The binder covers a mostly helical surface of the FAD assembly factor SdhE from Kangiella, where nonpolar side chains lie among acidic and basic ones.

Target sequence: MTDEQLKKLHWASRRGMLELDVVLIPYLEEEACQFDDAKSAEYATFLEQDDPDLYAWIMGYETPKPEFEGFVIAIKEFINKKIK

The binder is a 125-residue nanobody, numbered sequentially along its chain rather than by an antibody scheme.

Starting sequence: EVQLVESGGGLVQPGGSLRLSCAASGVTSSFYVMGWFRQAPGKGREFVATHLLFGDYTRTNYADSVKGRFTISRDNAGNSVYLQMNSLRAEDTAVYYCLFLEVVVDGGFEMYRYWGQGTQVTVSS

Structure prediction before any mutation:
Amino acid sequence: MTDEQLKKLHWASRRGMLELDVVLIPYLEEEACQFDDAKSAEYATFLEQDDPDLYAWIMGYETPKPEFEGFVIAIKEFINKKIK
Amino acid sequence: EVQLVESGGGLVQPGGSLRLSCAASGVTSSFYVMGWFRQAPGKGREFVATHLLFGDYTRTNYADSVKGRFTISRDNAGNSVYLQMNSLRAEDTAVYYCLFLEVVVDGGFEMYRYWGQGTQVTVSS
């Protein structure tokens, strides 16, 4: 992806909600920044979802929309791998 | 459980400096945020600065109103966080609260938020 696309994803990842910021920003900087153009576009759509939905999906309170399940799983696996 | 001890508040003239400290004990996670929020009279708590630790990943963030004037740092042991406040202004007057947000992964995600008791910072001519 281009530097401009990455900058847009950085802005989209900063939610102003501390609980989301501590998950989404490290995930972008260490994993999602490596996505190809197609996956980057899908990830941008994921980041357009509302904070309560993203929070509930990542925390496991609600089942994510099918199109975003892969991202939620990957984010959870990233966190588990990093703190082990 | 996490316990927080804050220090460093006081009265200072505009343009002056203060350094806040927050010591954490009982920390067992390698995934947490330490930082500072502040509350002026009659207002809600406002984000000031955070330091995220996430394994070997670290990141600092600042509110726009304090960028370039405040610096958050952590000691090498990771048990204390500091807020160096330079070029203080009247609008920085507030009670400053140490924040600790712990992320625990044990079969699921749990986030625990702890607050210090607060330390008063007063910027007055």

Every structure and effect here comes from a computed assessment of the interface, not from measurement. The starting design has no reliably predicted position on the target, and it serves as the best design so far until a candidate beats it.

## Candidate 1: Asp56→Ser

Think of Asp56→Ser as a downgrade to predicted binding. It removes a negative charge from CDR2, but neither version is placed well enough to show why that matters.

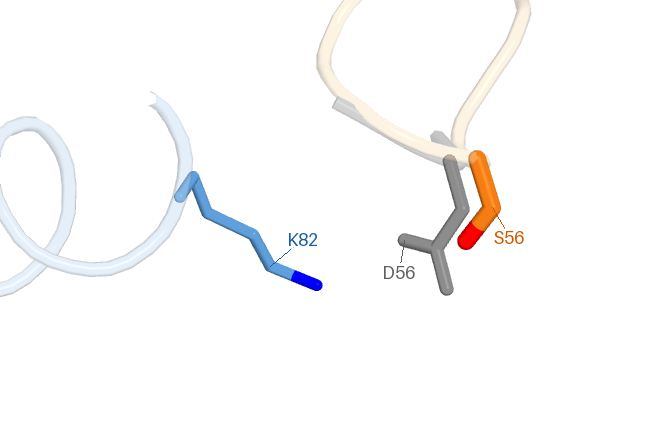
Asp56→Ser with target Lys82, showing the old side chain in gray, the new one in orange and the target in blue. Throughout, dashed lines are the polar contacts of just the one model drawn; the text counts only contacts that most of the models share.

## Candidate 2: Phe54→Lys and Asp56→Trp

Here's the takeaway for Phe54→Lys with Asp56→Trp: modelled binding deteriorates. CDR2 trades an aromatic ring for a positive charge and an acid for a bulky ring. The placement remains uncertain, and neither mutation can be singled out.

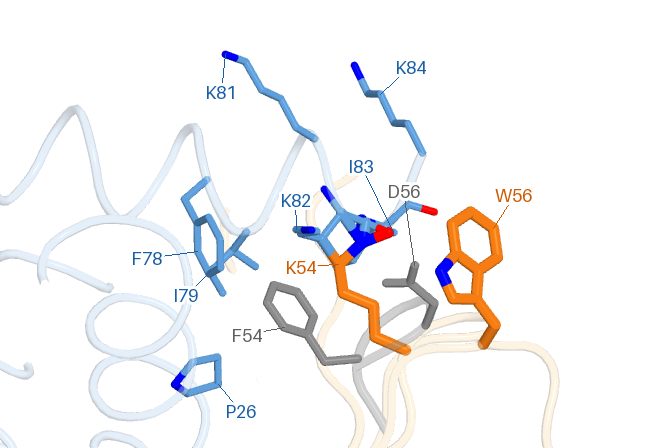
Phe54→Lys and Asp56→Trp with target residues including Pro26, Phe78, Ile79 and Lys82.

## Candidate 3: Ser30→Asn and Leu52→Arg

Relative to the best design so far, Ser30→Asn with Leu52→Arg makes the predicted interaction weaker. CDR1 gains an amide and CDR2 a long, charged side chain, with no dependable contacts to explain the loss.

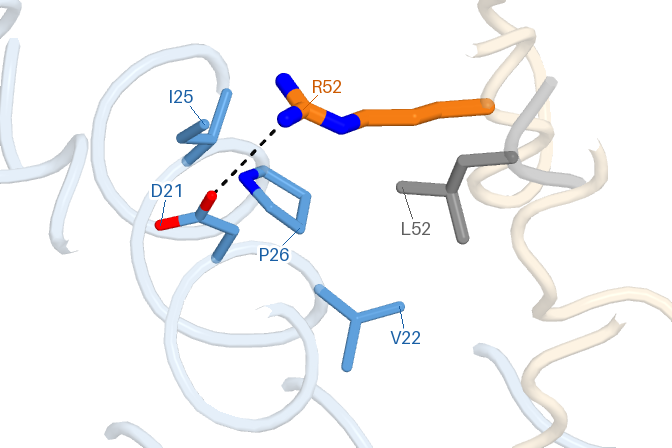
Leu52→Arg with target Asp21, Val22, Ile25 and Pro26.

## Candidate 4: Tyr57→Phe

For Tyr57→Phe, the computed change in binding is essentially none. This candidate does have a credible placement, with Phe57 in CDR2 lying against target Pro26, Glu29 and Glu30. The hydroxyl seems dispensable at this stage, but removing it brings no clear gain, so tyrosine stays.

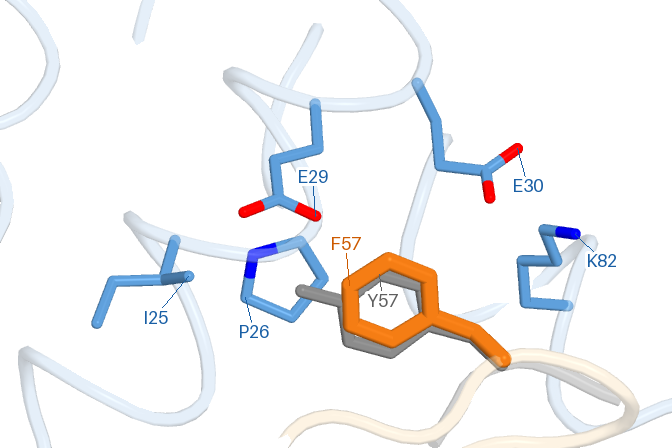
Tyr57→Phe with target Ile25, Pro26, Glu29, Glu30 and Lys82.

## Candidate 5: Leu52→Arg

The Leu52→Arg variant's predicted affinity appears lower than that of the best design so far. Arginine is thus unfavorable even without the CDR1 mutation of candidate 3. Position 52 may prefer a nonpolar side chain, though the structure is too uncertain to confirm it.

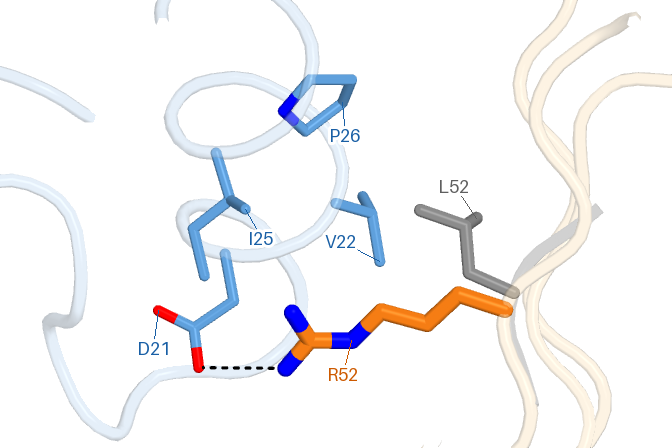
Leu52→Arg with target Asp21, Val22, Ile25 and Pro26.

## Candidate 6: Ser30→Thr

In summary, Ser30→Thr moves expected binding neither up nor down. It keeps a hydroxyl in CDR1 and adds a methyl group, leaving the binder's position unresolved. Serine is retained.

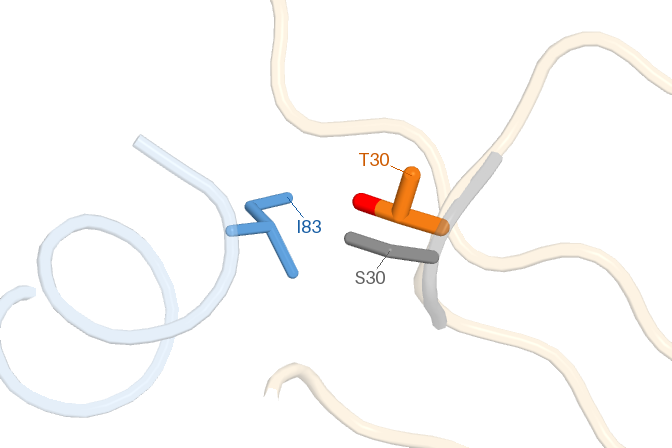
Ser30→Thr with target Ile83.

## Candidate 7: Phe31→Leu and Asp56→Tyr

Think of Phe31→Leu with Asp56→Tyr as a step down in modelled binding. CDR1 loses an aromatic ring while CDR2 gains one in place of a charge. No trustworthy contacts show which is responsible.

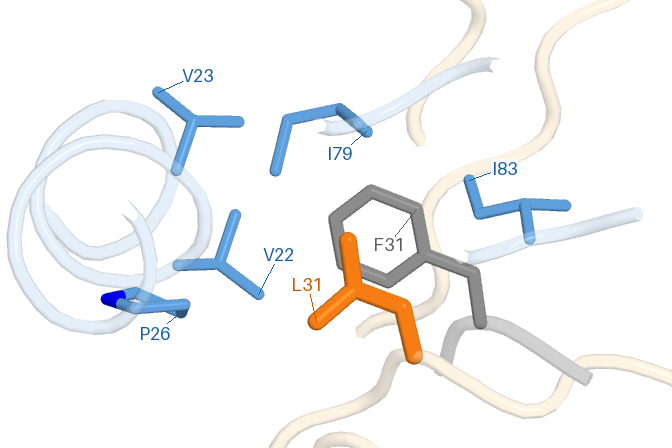
Phe31→Leu with target Val22, Val23, Pro26, Ile79 and Ile83.

## Candidate 8: Phe31→Trp and Glu110→Met

The takeaway for Phe31→Trp with Glu110→Met is that predicted binding holds steady. The complex is well defined here: Trp31 in CDR1 rests on target Val22, Val23, Ile79 and Ile83, while Met110 in CDR3 only grazes target Met59. That nonpolar patch appears to accept a large ring, but the pair offers no advantage and is not kept.

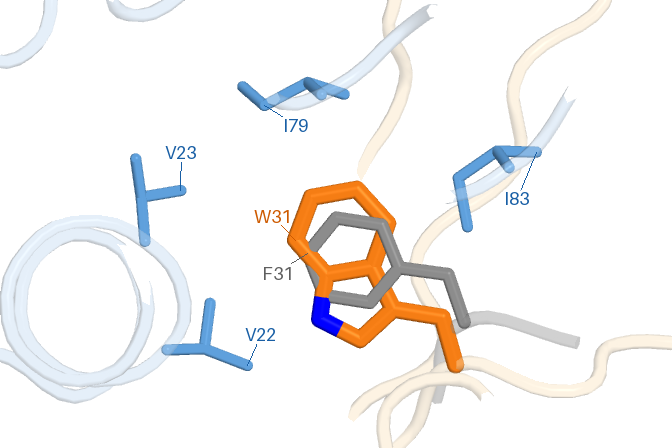
Phe31→Trp with target Val22, Val23, Ile79 and Ile83.

## Candidate 9: Tyr57→His and Met111→Asn

Compared with the best design so far, Tyr57→His with Met111→Asn weakens the computed interaction. The new side chains, in CDR2 and CDR3 respectively, are smaller and more polar. Lost nonpolar surface is a possible cause, with no reliable structure to check it against.

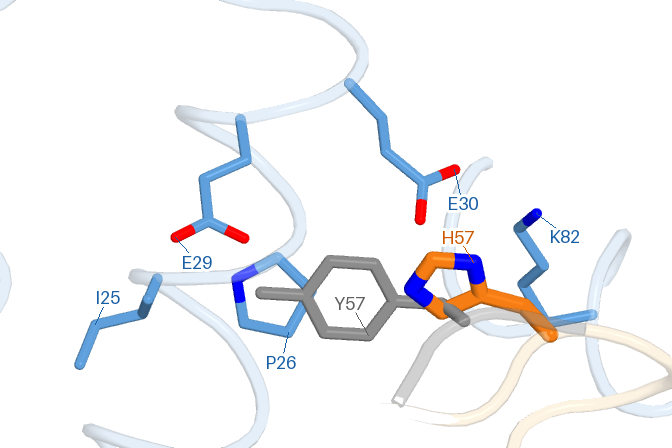
Tyr57→His with target Ile25, Pro26, Glu29, Glu30 and Lys82.

## Candidate 10: Arg59→Ile and Arg113→Tyr

For Arg59→Ile with Arg113→Tyr, no real change in binding is predicted. CDR2 and CDR3 each lose a positive charge, and the binder still has no settled position. The mutations could be neutral or could cancel out, and neither is carried forward.

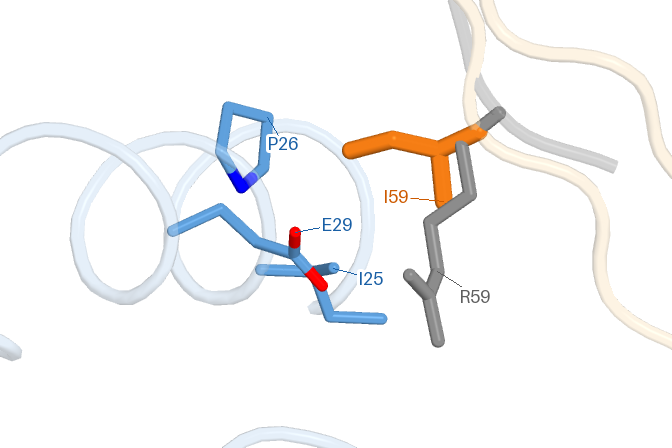
Arg59→Ile with target Ile25, Pro26 and Glu29.

## Candidate 11: Leu99→Arg and Met111→Lys

With Leu99→Arg and Met111→Lys, modelled affinity seems lower than for the best design so far. Two nonpolar CDR3 residues become positively charged. Such charges are costly to bury, but the uncertain placement leaves the cause open.

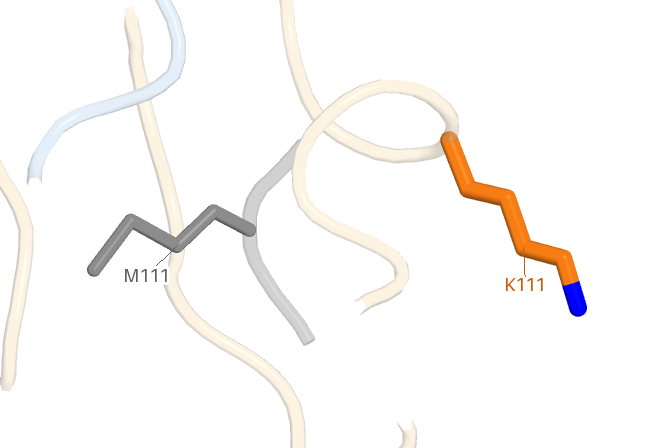
Met111→Lys, with the old binder laid onto the new pose and no target residue close enough to draw.

## Candidate 12: Leu101→Gln

In short, Leu101→Gln sends predicted binding downward. An amide replaces a hydrocarbon of similar size, which suggests that this CDR3 position favors nonpolar character, although no firm contacts are available.

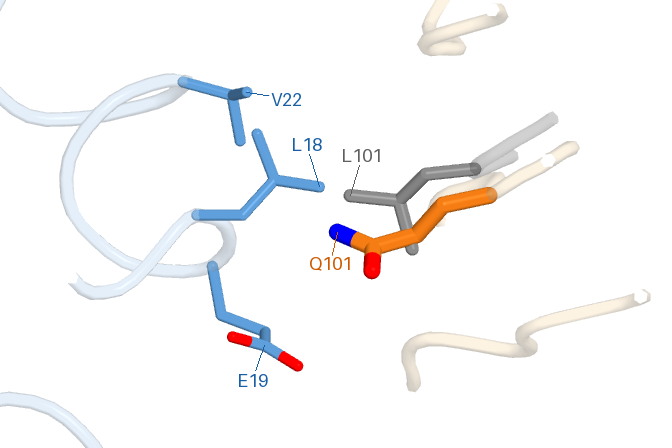
Leu101→Gln with target Leu18, Glu19 and Val22.

## Candidate 13: Val105→Thr

Think of Val105→Thr as a neutral mutation for computed binding. Threonine keeps valine's branched shape in CDR3 while swapping a methyl for a hydroxyl. The binder's position stays ambiguous, and the mutation is set aside.

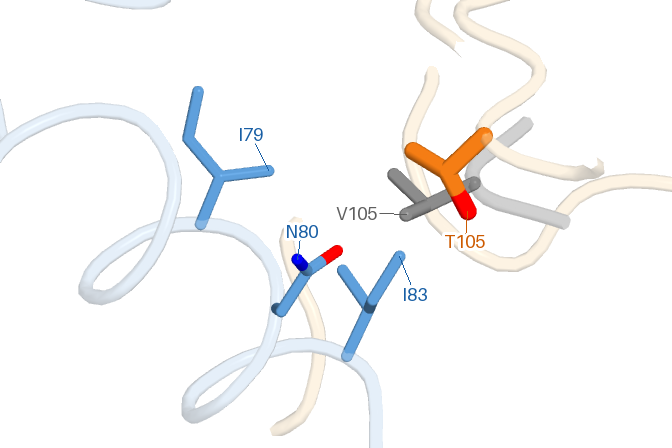
Val105→Thr with target Ile79, Asn80 and Ile83.

## Candidate 14: Val105→Ile

The takeaway for Val105→Ile is that expected binding deteriorates. Extra nonpolar bulk alone does not seem to serve this position, and there is no dependable geometry to say why. The starting design remains the best so far.

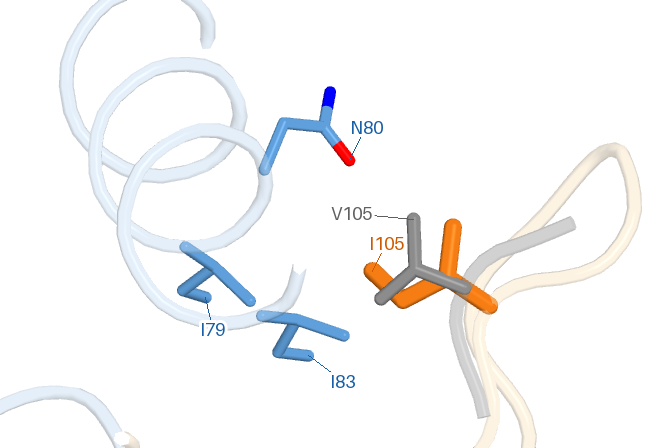
Val105→Ile with target Ile79, Asn80 and Ile83.

## Candidate 15: Val105→Pro

Relative to the best design so far, Val105→Pro makes the predicted interaction stronger. The binder now takes a definite position, with Pro105 against target Ile83. Since neither threonine nor isoleucine helps, the benefit may come from proline's ring restricting the CDR3 backbone to a suitable shape. The mutation is carried forward.

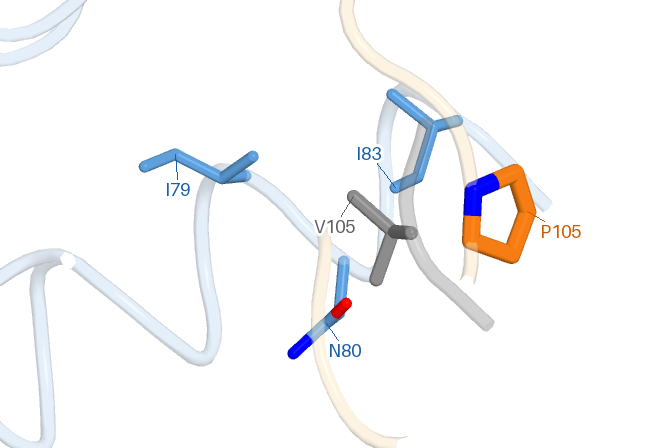
Val105→Pro with target Ile79, Asn80 and Ile83.

## Candidate 16: Leu101→Thr and Pro105→Tyr

For Leu101→Thr with Pro105→Tyr, the computed change in binding is a large decrease. Beforehand, Leu101 sits against target Leu18 and Val22, and Pro105 against target Ile83. Afterward, the binder cannot be placed reliably. Lost nonpolar packing and a looser loop could both contribute, and candidate 15 remains the best design so far.

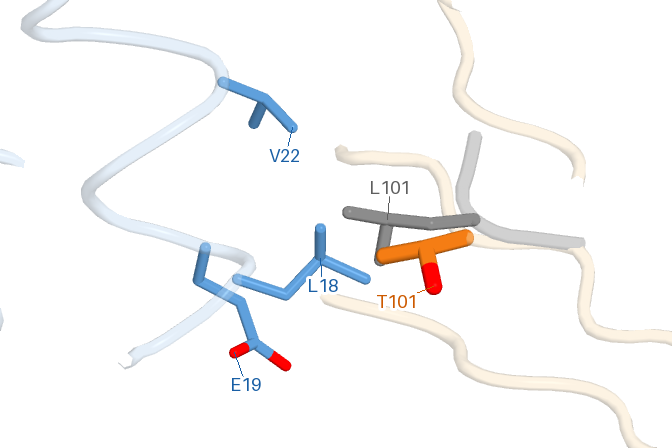
Leu101→Thr, with the variant laid onto the earlier design's pose beside target Leu18, Glu19 and Val22.

## Candidate 17: Leu52→Ile and Arg59→Ser

With Leu52→Ile and Arg59→Ser, predicted affinity appears higher than for the best design so far. In CDR2, residue 52 shifts from target Pro26 to Asp21 and Val22. Arg59 lies against target Ile25 and forms a salt bridge with Glu29, but is also close to the positive charge of target Arg14, whereas Ser59 merely brushes Ile25.

Elsewhere, binder Phe31, Tyr57 and Val103 gain contact with target Lys82, Ile25 and Val22 respectively, and Tyr57 loses its hydrogen bond to Glu29. Reduced repulsion and new packing may outweigh the lost polar bonds, but the two effects cannot be separated. Both mutations are kept.

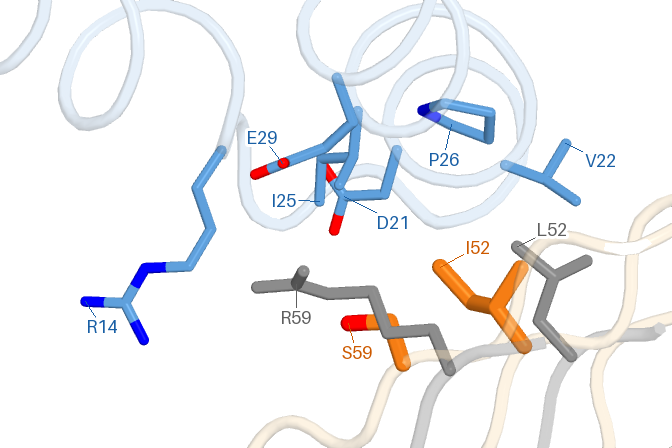
Leu52→Ile and Arg59→Ser with target Arg14, Asp21, Val22, Ile25, Pro26 and Glu29.

## Candidate 18: Phe54→Val

In summary, Phe54→Val moves modelled binding upward. The smaller CDR2 side chain keeps contact with target Pro26 and Lys82 but gives up Phe78 and Ile79. Binder Phe31 now reaches target Val22 and Ile79, while binder Val103 and Met111 lose touch with Val22. Removing one ring plausibly lets the other settle onto the nonpolar patch. Val54 is carried forward.

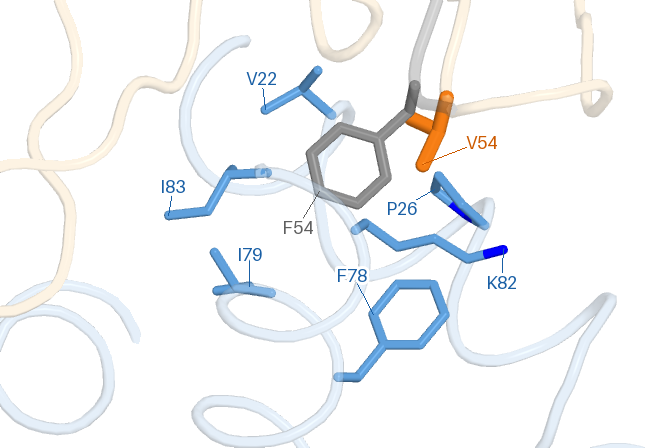
Phe54→Val with target Val22, Pro26, Phe78, Ile79, Lys82 and Ile83.

## Candidate 19: Ile52→Trp and Glu110→Arg

Think of Ile52→Trp with Glu110→Arg as an upgrade to predicted binding. Trp52 keeps isoleucine's contacts with target Asp21 and Val22 and extends to Leu18 and Ile25. Residue 110 in CDR3 only skims target Met59 and Tyr61 in either form.

Binder Ser30 gains a hydrogen bond to the backbone of target Lys82, and binder Asp56 forms a salt bridge with that lysine while nearing the like charge of target Glu30. Binder Phe37 and Tyr57 lose their packing against target Leu18 and Ile25 respectively, and binder Asn61 loses a hydrogen bond to target Arg14. The broad indole may cover the helix better, but the charge reversal could also contribute. Both mutations are kept.

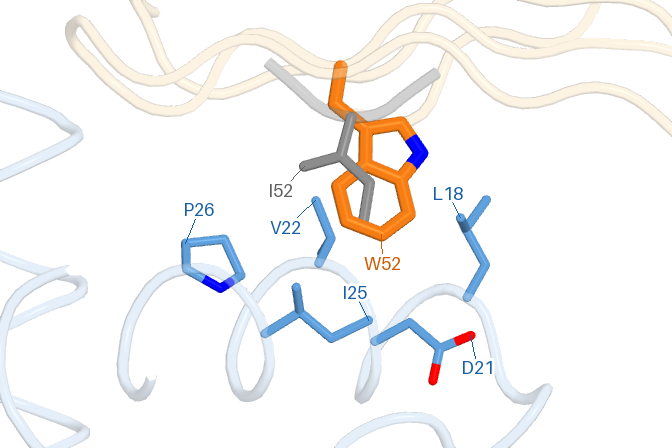
Ile52→Trp with target Leu18, Asp21, Val22, Ile25 and Pro26.

## What this target wants

Candidate 19 is the best design overall, with a confidently modelled interface and far better predicted binding than the start. It carries Leu52→Trp, Phe54→Val, Arg59→Ser, Val105→Pro and Glu110→Arg.

Final sequence: EVQLVESGGGLVQPGGSLRLSCAASGVTSSFYVMGWFRQAPGKGREFVATHWLVGDYTSTNYADSVKGRFTISRDNAGNSVYLQMNSLRAEDTAVYYCLFLEVVPDGGFRMYRYWGQGTQVTVSS

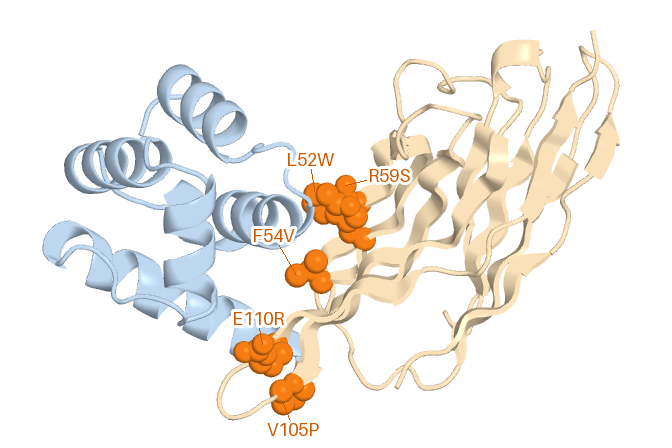
The final complex, with the target in pale blue, the binder in pale orange and side chains that differ from the start as orange spheres.

The predictions favor nonpolar coverage of the target's helices. Aromatic rings suit binder position 31, over target Val22, Ile79 and Ile83, and position 52, over target Leu18, Val22 and Ile25, alongside a compact nonpolar residue at 54. A ring at 57 lies across target Pro26, Glu29 and Glu30. In CDR3, the preferred residues are leucine at 101, against target Leu18, and proline at 105, against target Ile83. Binder Val33, Val103, Phe109 and Met111 add packing, though none is tested alone.

Polar contacts complete the modelled interface: binder Ser30 and Asp56 engage target Lys82, binder Tyr57 hydrogen-bonds to target Glu29, and binder Arg113 pairs with target Glu19. A small neutral residue at 59 may help by avoiding repulsion from target Arg14.

The predictions argue against arginine at 52, serine at 56, glutamine at 101 and isoleucine at 105. Polar or charged residues at 54 and 111 also look unfavorable, although that evidence comes only from paired mutations.